# Interface mutations in a minibinder against a Veillonella LysR family protein

The target was the substrate-binding protein of a LysR family transcriptional regulator from Veillonella: MHQRVKKIFLRSEPICLVTSKHCNCNRLASIPQIRYTTDPSLYAIMDTWWEQNYTTPPNSGLYLDTMETCRRFIQKNLGWSILPYTGLEYFADDIRIEPLYWNDGIAIERETNLYYHPHKPQRKAVQAFIDYVQQHI

The starting design was a 72-residue minibinder: QLLRYLNEAAEDDDGENDDEDLAEFKRMLRRARKAKKRKGKSGLTVDDLIDVFLEFAEENPKNRGQVLIETQ

The two are predicted to dock like this:
Amino acid sequence: MHQRVKKIFLRSEPICLVTSKHCNCNRLASIPQIRYTTDPSLYAIMDTWWEQNYTTPPNSGLYLDTMETCRRFIQKNLGWSILPYTGLEYFADDIRIEPLYWNDGIAIERETNLYYHPHKPQRKAVQAFIDYVQQHI
Amino acid sequence: QLLRYLNEAAEDDDGENDDEDLAEFKRMLRRARKAKKRKGKSGLTVDDLIDVFLEFAEENPKNRGQVLIETQ
Repeated sequence: MHQRVKKIFLRSEPICLVTSKHCNCNRLASIPQIRYTTDPSLYAIMDTWWEQNYTTPPNSGLYLDTMETCRRFIQKNLGWSILPYTGLEYFADDIRIEPLYWNDGIAIERETNLYYHPHKPQRKAVQAFIDYVQQHI
Repeated sequence: QLLRYLNEAAEDDDGENDDEDLAEFKRMLRRARKAKKRKGKSGLTVDDLIDVFLEFAEENPKNRGQVLIETQ
């Protein structure tokens, strides 16, 4: 019998519009959108944000395997994308990073959470990890 | 899905090598702390703890199943 899984918040990160510093961002709909393999929730964020801000479809550009490759292509001014903030700080000199907001002004973010079953015995290494994480938050 | 995953992992634990696994995880943390000191940084971040644990758990599957780390 289980009652509840415990959720520990680890971090939150902004979802950002990412363009090259050499990009003409005033006409985003005419610049190729780069998409990459990711989870459905991030695809939904991309699509919903676009629909709230634009009446035409985005310029269909490249599809890449990873966020890492996407960031590198943006750095080379090959398109723009919507990306979580993690990893962007290493490219800050070459890219423009703009946090995104929903129409009601709420920032678009994604959370990373830790889940475990608190009423069942944990292995000692797992319990130590949980304890250390809680001490750092 | 999440509740089923965590329940199944907890039910499979037999306690084998529990002390050895803890000692290994602590050694890996100590190594990571020393590496951070060589780079002039003060300590481990939450991201460092996650990275060390995931590396440890890759070789210790019984530990991997008792937690889920998920980005929504």

The site comprised a target helix bearing Lys124, Ala125, Val126, Phe129 and Tyr132, the preceding loop with Arg123, and a strand from Arg110 to Tyr116. The binder's two helices lay against the target helix, and its C-terminal strand paired with the target strand. All structures and effects described here were predicted by computation and judged at the interface; none was measured. Each step introduced mutations into the template, the best design up to that point, and was compared with it.

Step 1. G15F+N63Y was expected to leave binding about as it was. Binder Phe15 covered target Pro121, Gln122 and Arg123, where glycine had made little contact, while Tyr63 gave up the asparagine's hydrogen bond to Arg123 and reached target Ala125. Binder Asp12 replaced Asp13 as a salt-bridge partner of Arg123. Gains and losses apparently cancelled, and the template was kept.

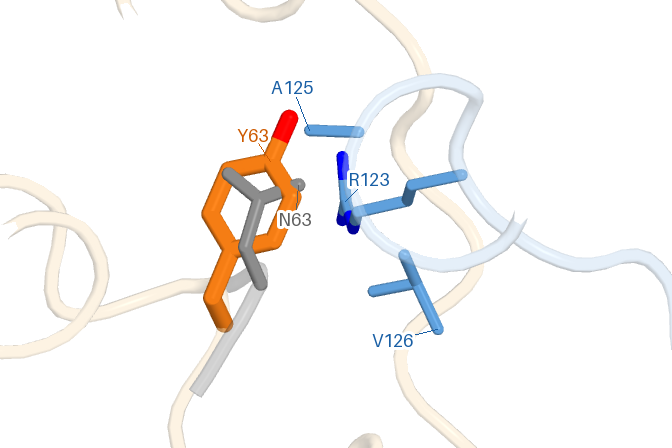
N63Y beside target Arg123, Ala125 and Val126, with the old side chain in gray, the new one in orange and target residues in blue. In every panel, a dashed line is a polar contact in that particular model; a bond that most other predictions lack is treated as absent in the text.

Step 2. The K26N+L68H variant was predicted to bind about equally well, and was not adopted. Asn26, in the binder's first helix, gained a hydrogen bond to target Tyr132. On the binder strand, His68 retained the leucine's backbone pairing and packing with target Tyr115, suggesting tolerance of a polar side chain there.

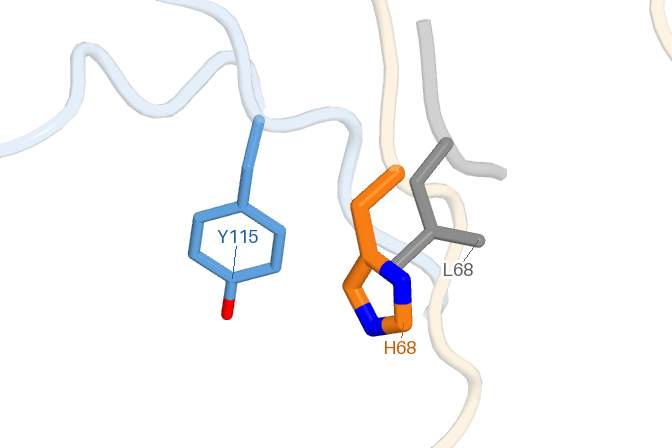
L68H beside target Tyr115.

Step 3. Relative to the template, L3V+L44F+N63Q+E70D was modelled as an equally good binder, so nothing was carried forward. Binder loop positions 3 and 44 lost their contacts with the target's N-terminus and His136, respectively, which thus seemed dispensable. Binder Gln63 preserved the hydrogen bond to target Arg123, and Asp70 the backbone pairing with target Asn113.

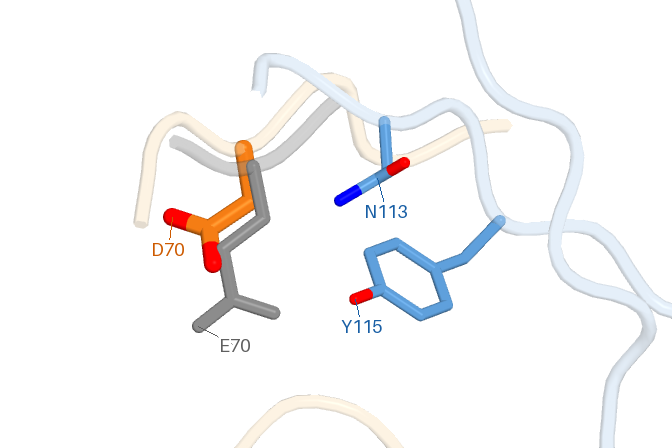
E70D beside target Asn113 and Tyr115.

Step 4. L3Q+K62G+Q66L+L68V did not appreciably alter predicted affinity, and the template stood. The binder strand slipped by two residues, so that Leu66 paired with target Tyr115 and Val68 with target Asn113. Binder Gly62 removed a positive charge near target Arg123 but also most of that contact, and Gln3 left the target. The shifted pose appeared about as favorable as the old one.

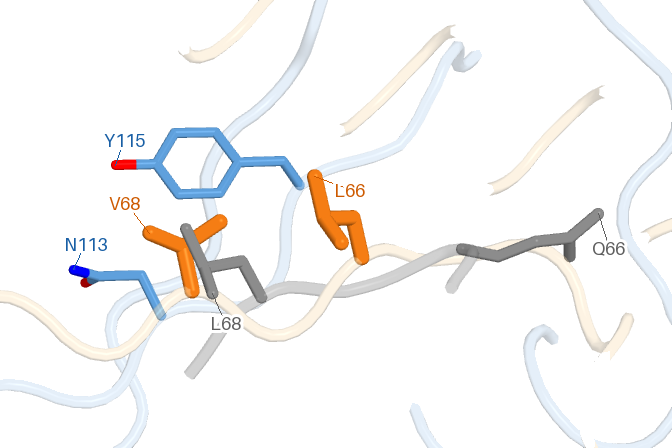
Q66L+L68V beside target Asn113 and Tyr115, with the old binder overlaid on the new pose.

Step 5. With F53V+I69E, the binder was predicted to bind far less avidly, and the variant was discarded. Both binder positions had packed against target Phe129. Val53, in the second helix, no longer reached target Val126. Glu69, on the strand, left Phe129 and formed a salt bridge with target Arg110, but lay near the like-charged Asp39. The pose moved, plausibly because hydrophobic packing had been weakened from two sides.

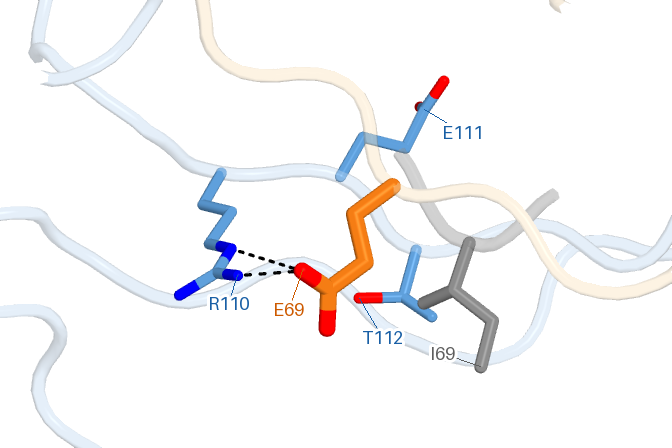
I69E beside target Arg110, Glu111 and Thr112, with the old binder overlaid on the new pose.

Step 6. L3M+L49F+F53L+N63Y was expected to weaken binding greatly and was rejected. Binder Leu49 had rested on target Tyr132, Val133 and His136, whereas Phe49 only grazed Phe129. Binder Leu53 lost target Val126, Met3 made no steady contact, and Tyr63 packed on target Arg123 and Val126 in a displaced pose. Because N63Y had been tolerated in step 1, the reshaped second helix was the likelier cause.

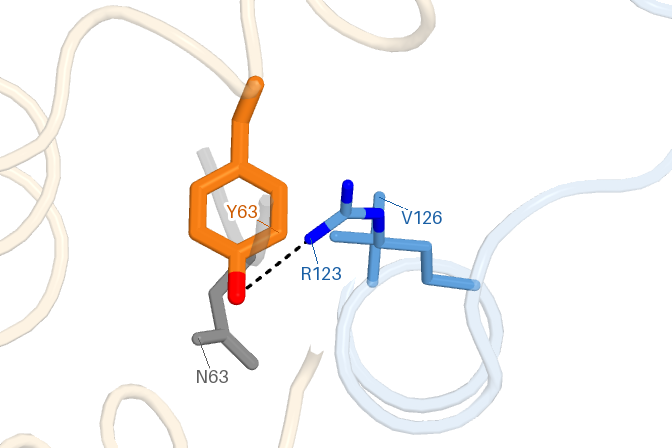
N63Y beside target Arg123 and Val126, with the old binder overlaid on the new pose.

Step 7. The K62S+E70V variant was predicted to bind better, and became the template. Binder Ser62 still touched target Arg123 but lacked the lysine's repelling charge. Binder Val70, a β-branched residue suited to strands, kept the backbone pairing with target Asn113 and took over packing on Tyr115 from binder Leu68. Either mutation could have contributed.

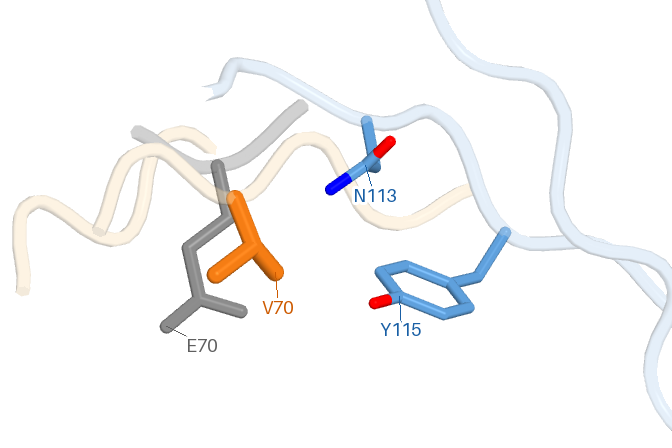
E70V beside target Asn113 and Tyr115.

Step 8. Compared with the template, L2Q+F53V was computed to be much the weaker binder, and was dropped. No reliable pose was obtained, so new contacts could not be assigned. Binder Leu2 had scarcely touched target Asp39, whereas Phe53 had packed on target Val126 and Phe129. As in steps 5 and 6, suspicion fell on the loss of this ring, although it was never removed alone.

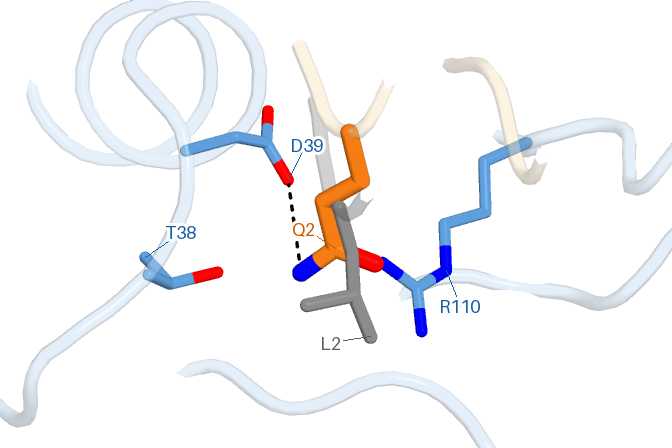
L2Q with target Thr38, Asp39 and Arg110.

Step 9. D18E+D19R sharply decreased predicted affinity and was not retained. In the binder's first helix, Asp18 and Asp19 had formed salt bridges with target Arg123 and Lys124, respectively. The longer Glu18 kept a hydrogen bond to the Lys124 backbone but lost its bridge, and Arg19 found no steady partner. The pose shifted and binder Asp13 also lost its bridge, consistent with this basic patch needing well-placed carboxylates.

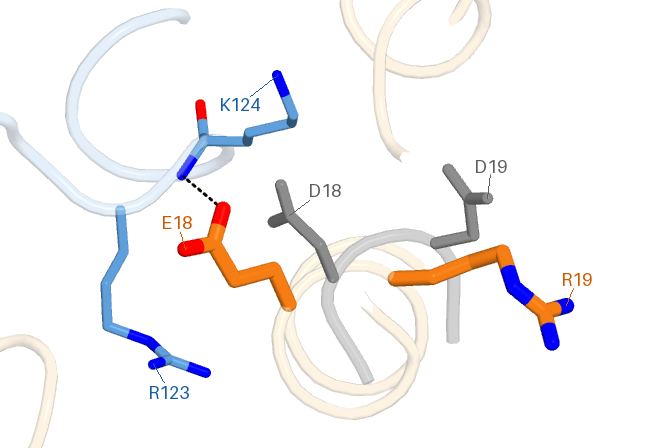
D18E+D19R beside target Arg123 and Lys124, with the old binder overlaid on the new pose.

Step 10. With E16W+Q72I, the binder was predicted to bind less avidly, so the template was unchanged. Binder Trp16 lost the glutamate's backbone hydrogen bond to target Arg123, and binder residues 62 and 63 also loosened their hold on that arginine. The terminal Ile72 kept its pairing with target Glu111 and added packing on Arg110 and Glu111, apparently too little to compensate.

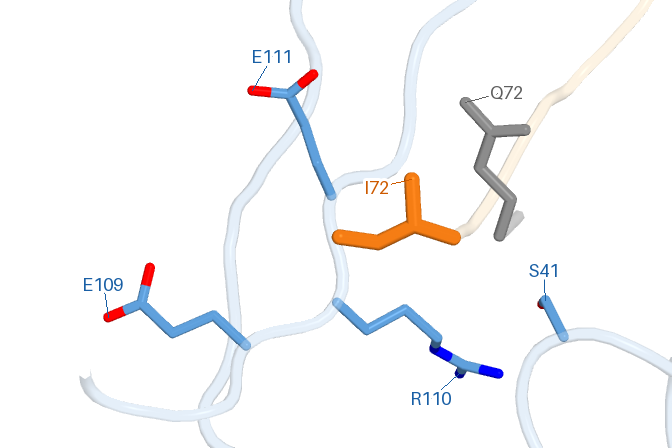
Q72I beside target Ser41, Glu109, Arg110 and Glu111.

Step 11. G15F+L54S+L68V+T71S was expected to improve binding, and all four mutations entered the template. Binder Phe15 again covered target Pro121 to Arg123, while the Asp13 salt bridge was lost. Binder Ser71 kept the hydrogen bond to target Thr112 and added a backbone one to Arg110. Val68 stayed paired with target Tyr115, and position 54 remained outside the interface. G15F and L68V had both appeared in neutral variants, and no single cause could be identified.

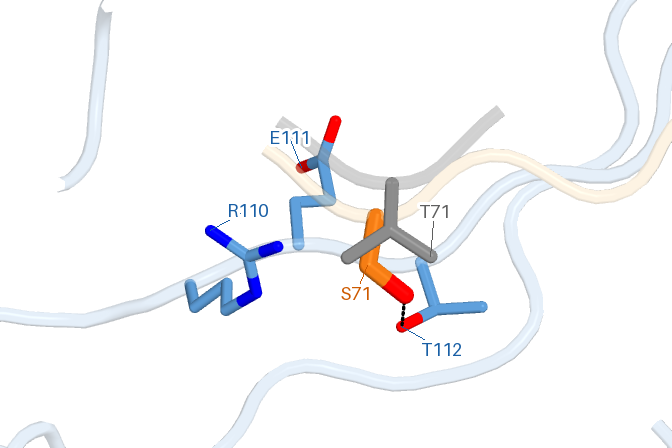
T71S beside target Arg110, Glu111 and Thr112.

Step 12. The A10G+N63H variant was predicted to bind about as well as the template, which was retained. In the binder's loops, Gly10 lost the alanine's packing on target Lys120, while His63 extended from target Arg123 to Val126. These small changes may have offset each other.

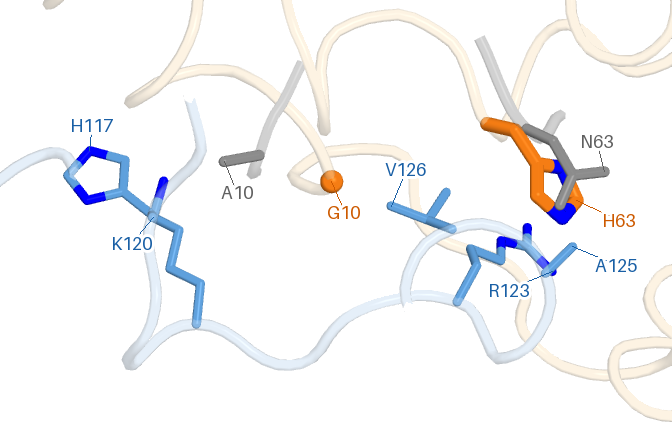
A10G+N63H with target His117, Lys120, Arg123, Ala125 and Val126.

Step 13. Against the template, S62Q+Q72Y was modelled as the weaker binder, and was set aside. Binder Gln62 packed on target Arg123 as the serine had, and Tyr72 added hydrogen bonds to target Glu111 and Asn113 while keeping its backbone pairing. The contacts did not explain the decline.

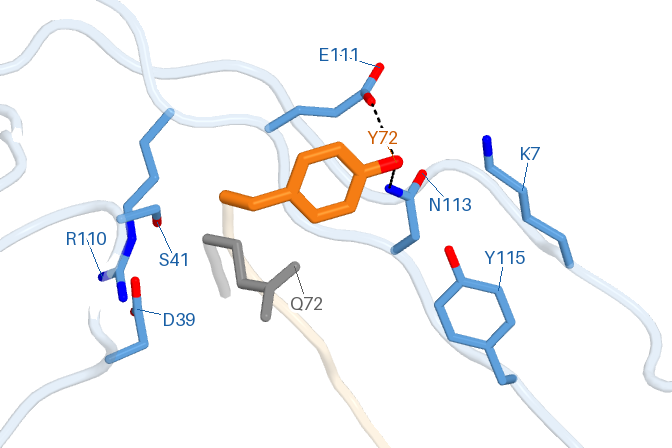
Q72Y beside target Arg110, Glu111, Asn113 and Tyr115.

Step 14. F25M+N63Y increased predicted affinity and gave a new template. Met25, in the binder's first helix, kept target Ala125 and Phe129 but relinquished Ala128 and Tyr132. Binder Tyr63 hydrogen-bonded to target Arg123 and spread over Ala125 and Val126, where the asparagine had touched only Arg123. Since N63Y had brought no net gain in step 1, any benefit may have depended on the flexible methionine or on earlier mutations.

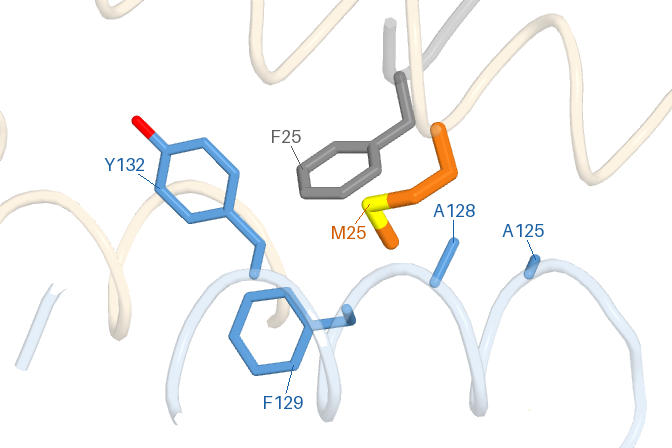
F25M beside target Ala125, Ala128, Phe129 and Tyr132.

Step 15. With L22I+L49F+Y63M+Q66H, the binder was expected to bind far less avidly, and the variant was discarded. Binder Phe49 touched target His136 instead of Phe129, Tyr132 and Val133, echoing its poor fit in step 6. Binder Met63 left target Arg123, and Ile22 moved from target Lys124 to Ala125 and Ala128, while His66 stayed on Val126. The salt bridge from binder Asp19 to Lys124 also broke, so both the hydrophobic and the charged contacts seemed to suffer.

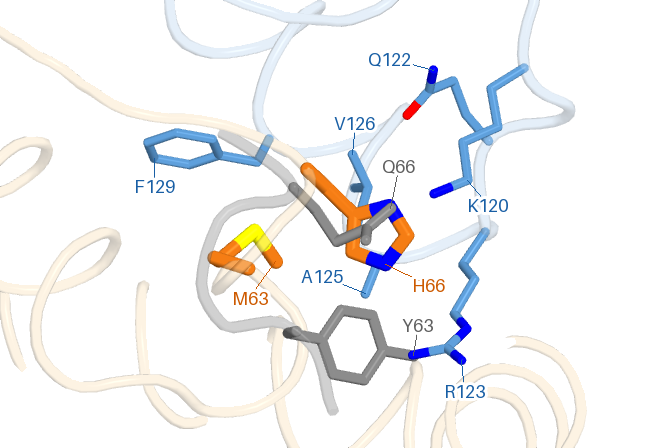
Y63M+Q66H beside target Arg123, Ala125, Val126 and Phe129.

Step 16. D14E+Y63F was expected to leave binding essentially unchanged and was not adopted. Binder Phe63 kept the tyrosine's packing without its hydrogen bond to target Arg123, while Glu14 exchanged a backbone hydrogen bond for a salt bridge to the same arginine. Either the hydroxyl mattered little or the bridge made up for it.

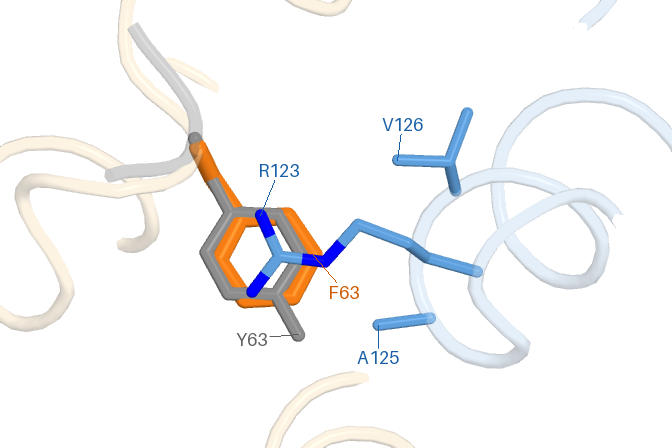
Y63F beside target Arg123, Ala125 and Val126.

Step 17. The V67Q+V70F variant was predicted to bind worse, and the template stood. Binder Val67 had nestled among target Leu114, Phe129 and Ile130, whereas the polar Gln67 hydrogen-bonded to the backbone of target Pro121. Binder Phe70 moved onto target Leu10, Leu114 and Phe129. Both it and Val68 lost their backbone pairing, a cost that the new packing apparently did not repay.

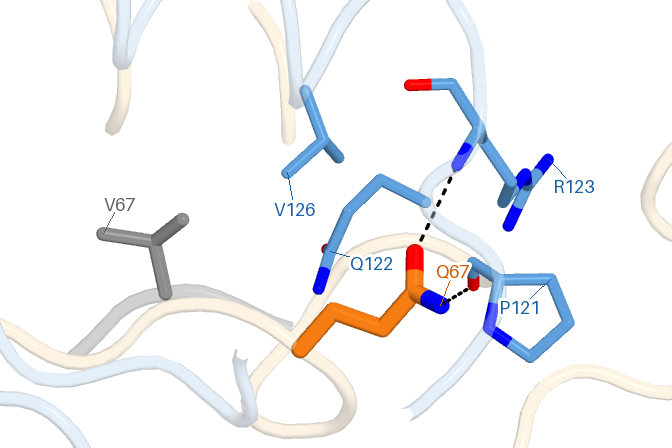
V67Q beside target Pro121, Gln122, Arg123 and Val126, with the old binder overlaid on the new pose.

The best design was that of step 14, carrying G15F+F25M+L54S+K62S+N63Y+L68V+E70V+T71S. Its interface was modelled with confidence, and it was predicted to bind far better than the starting design.

Its sequence was: QLLRYLNEAAEDDDFENDDEDLAEMKRMLRRARKAKKRKGKSGLTVDDLIDVFSEFAEENPSYRGQVVIVSQ

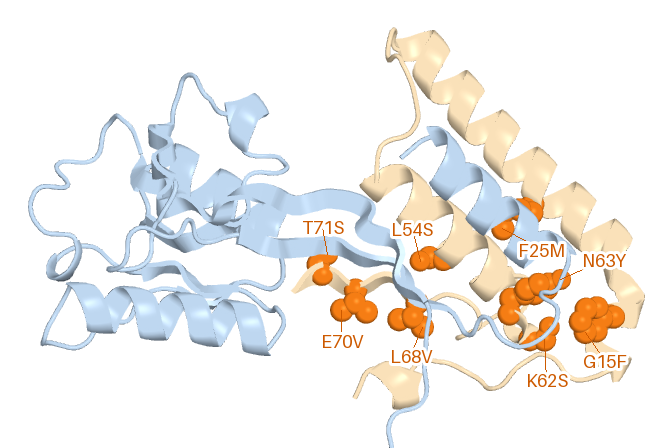
The final complex, with the target in pale blue, the binder in pale orange and side chains that differ from the start as orange spheres.

Overall, the predictions favored three features, although mutations were always combined and individual roles remained inferences. The first was hydrophobic packing around target Phe129, supplied by binder Met25, Leu49, Phe53, Val67 and Ile69. Every variant with a smaller residue at 53, phenylalanine at 49, or a polar or charged residue at 67 or 69 was predicted to bind worse.

The second was a complement to target Arg123 and Lys124: aspartates at binder positions 18, 19 and 21, a small neutral residue at 62, and aromatic rings at 15 and 63, whose value seemed to depend on context. Positive charge near this patch was best avoided.

The third was backbone pairing with target Glu111, Asn113 and Tyr115. Here the predictions favored valine at binder positions 68 and 70, serine at 71 and the original glutamine at 72. Phenylalanine at 70 and isoleucine or tyrosine at 72 made new contacts, but appeared only in variants predicted to bind more weakly.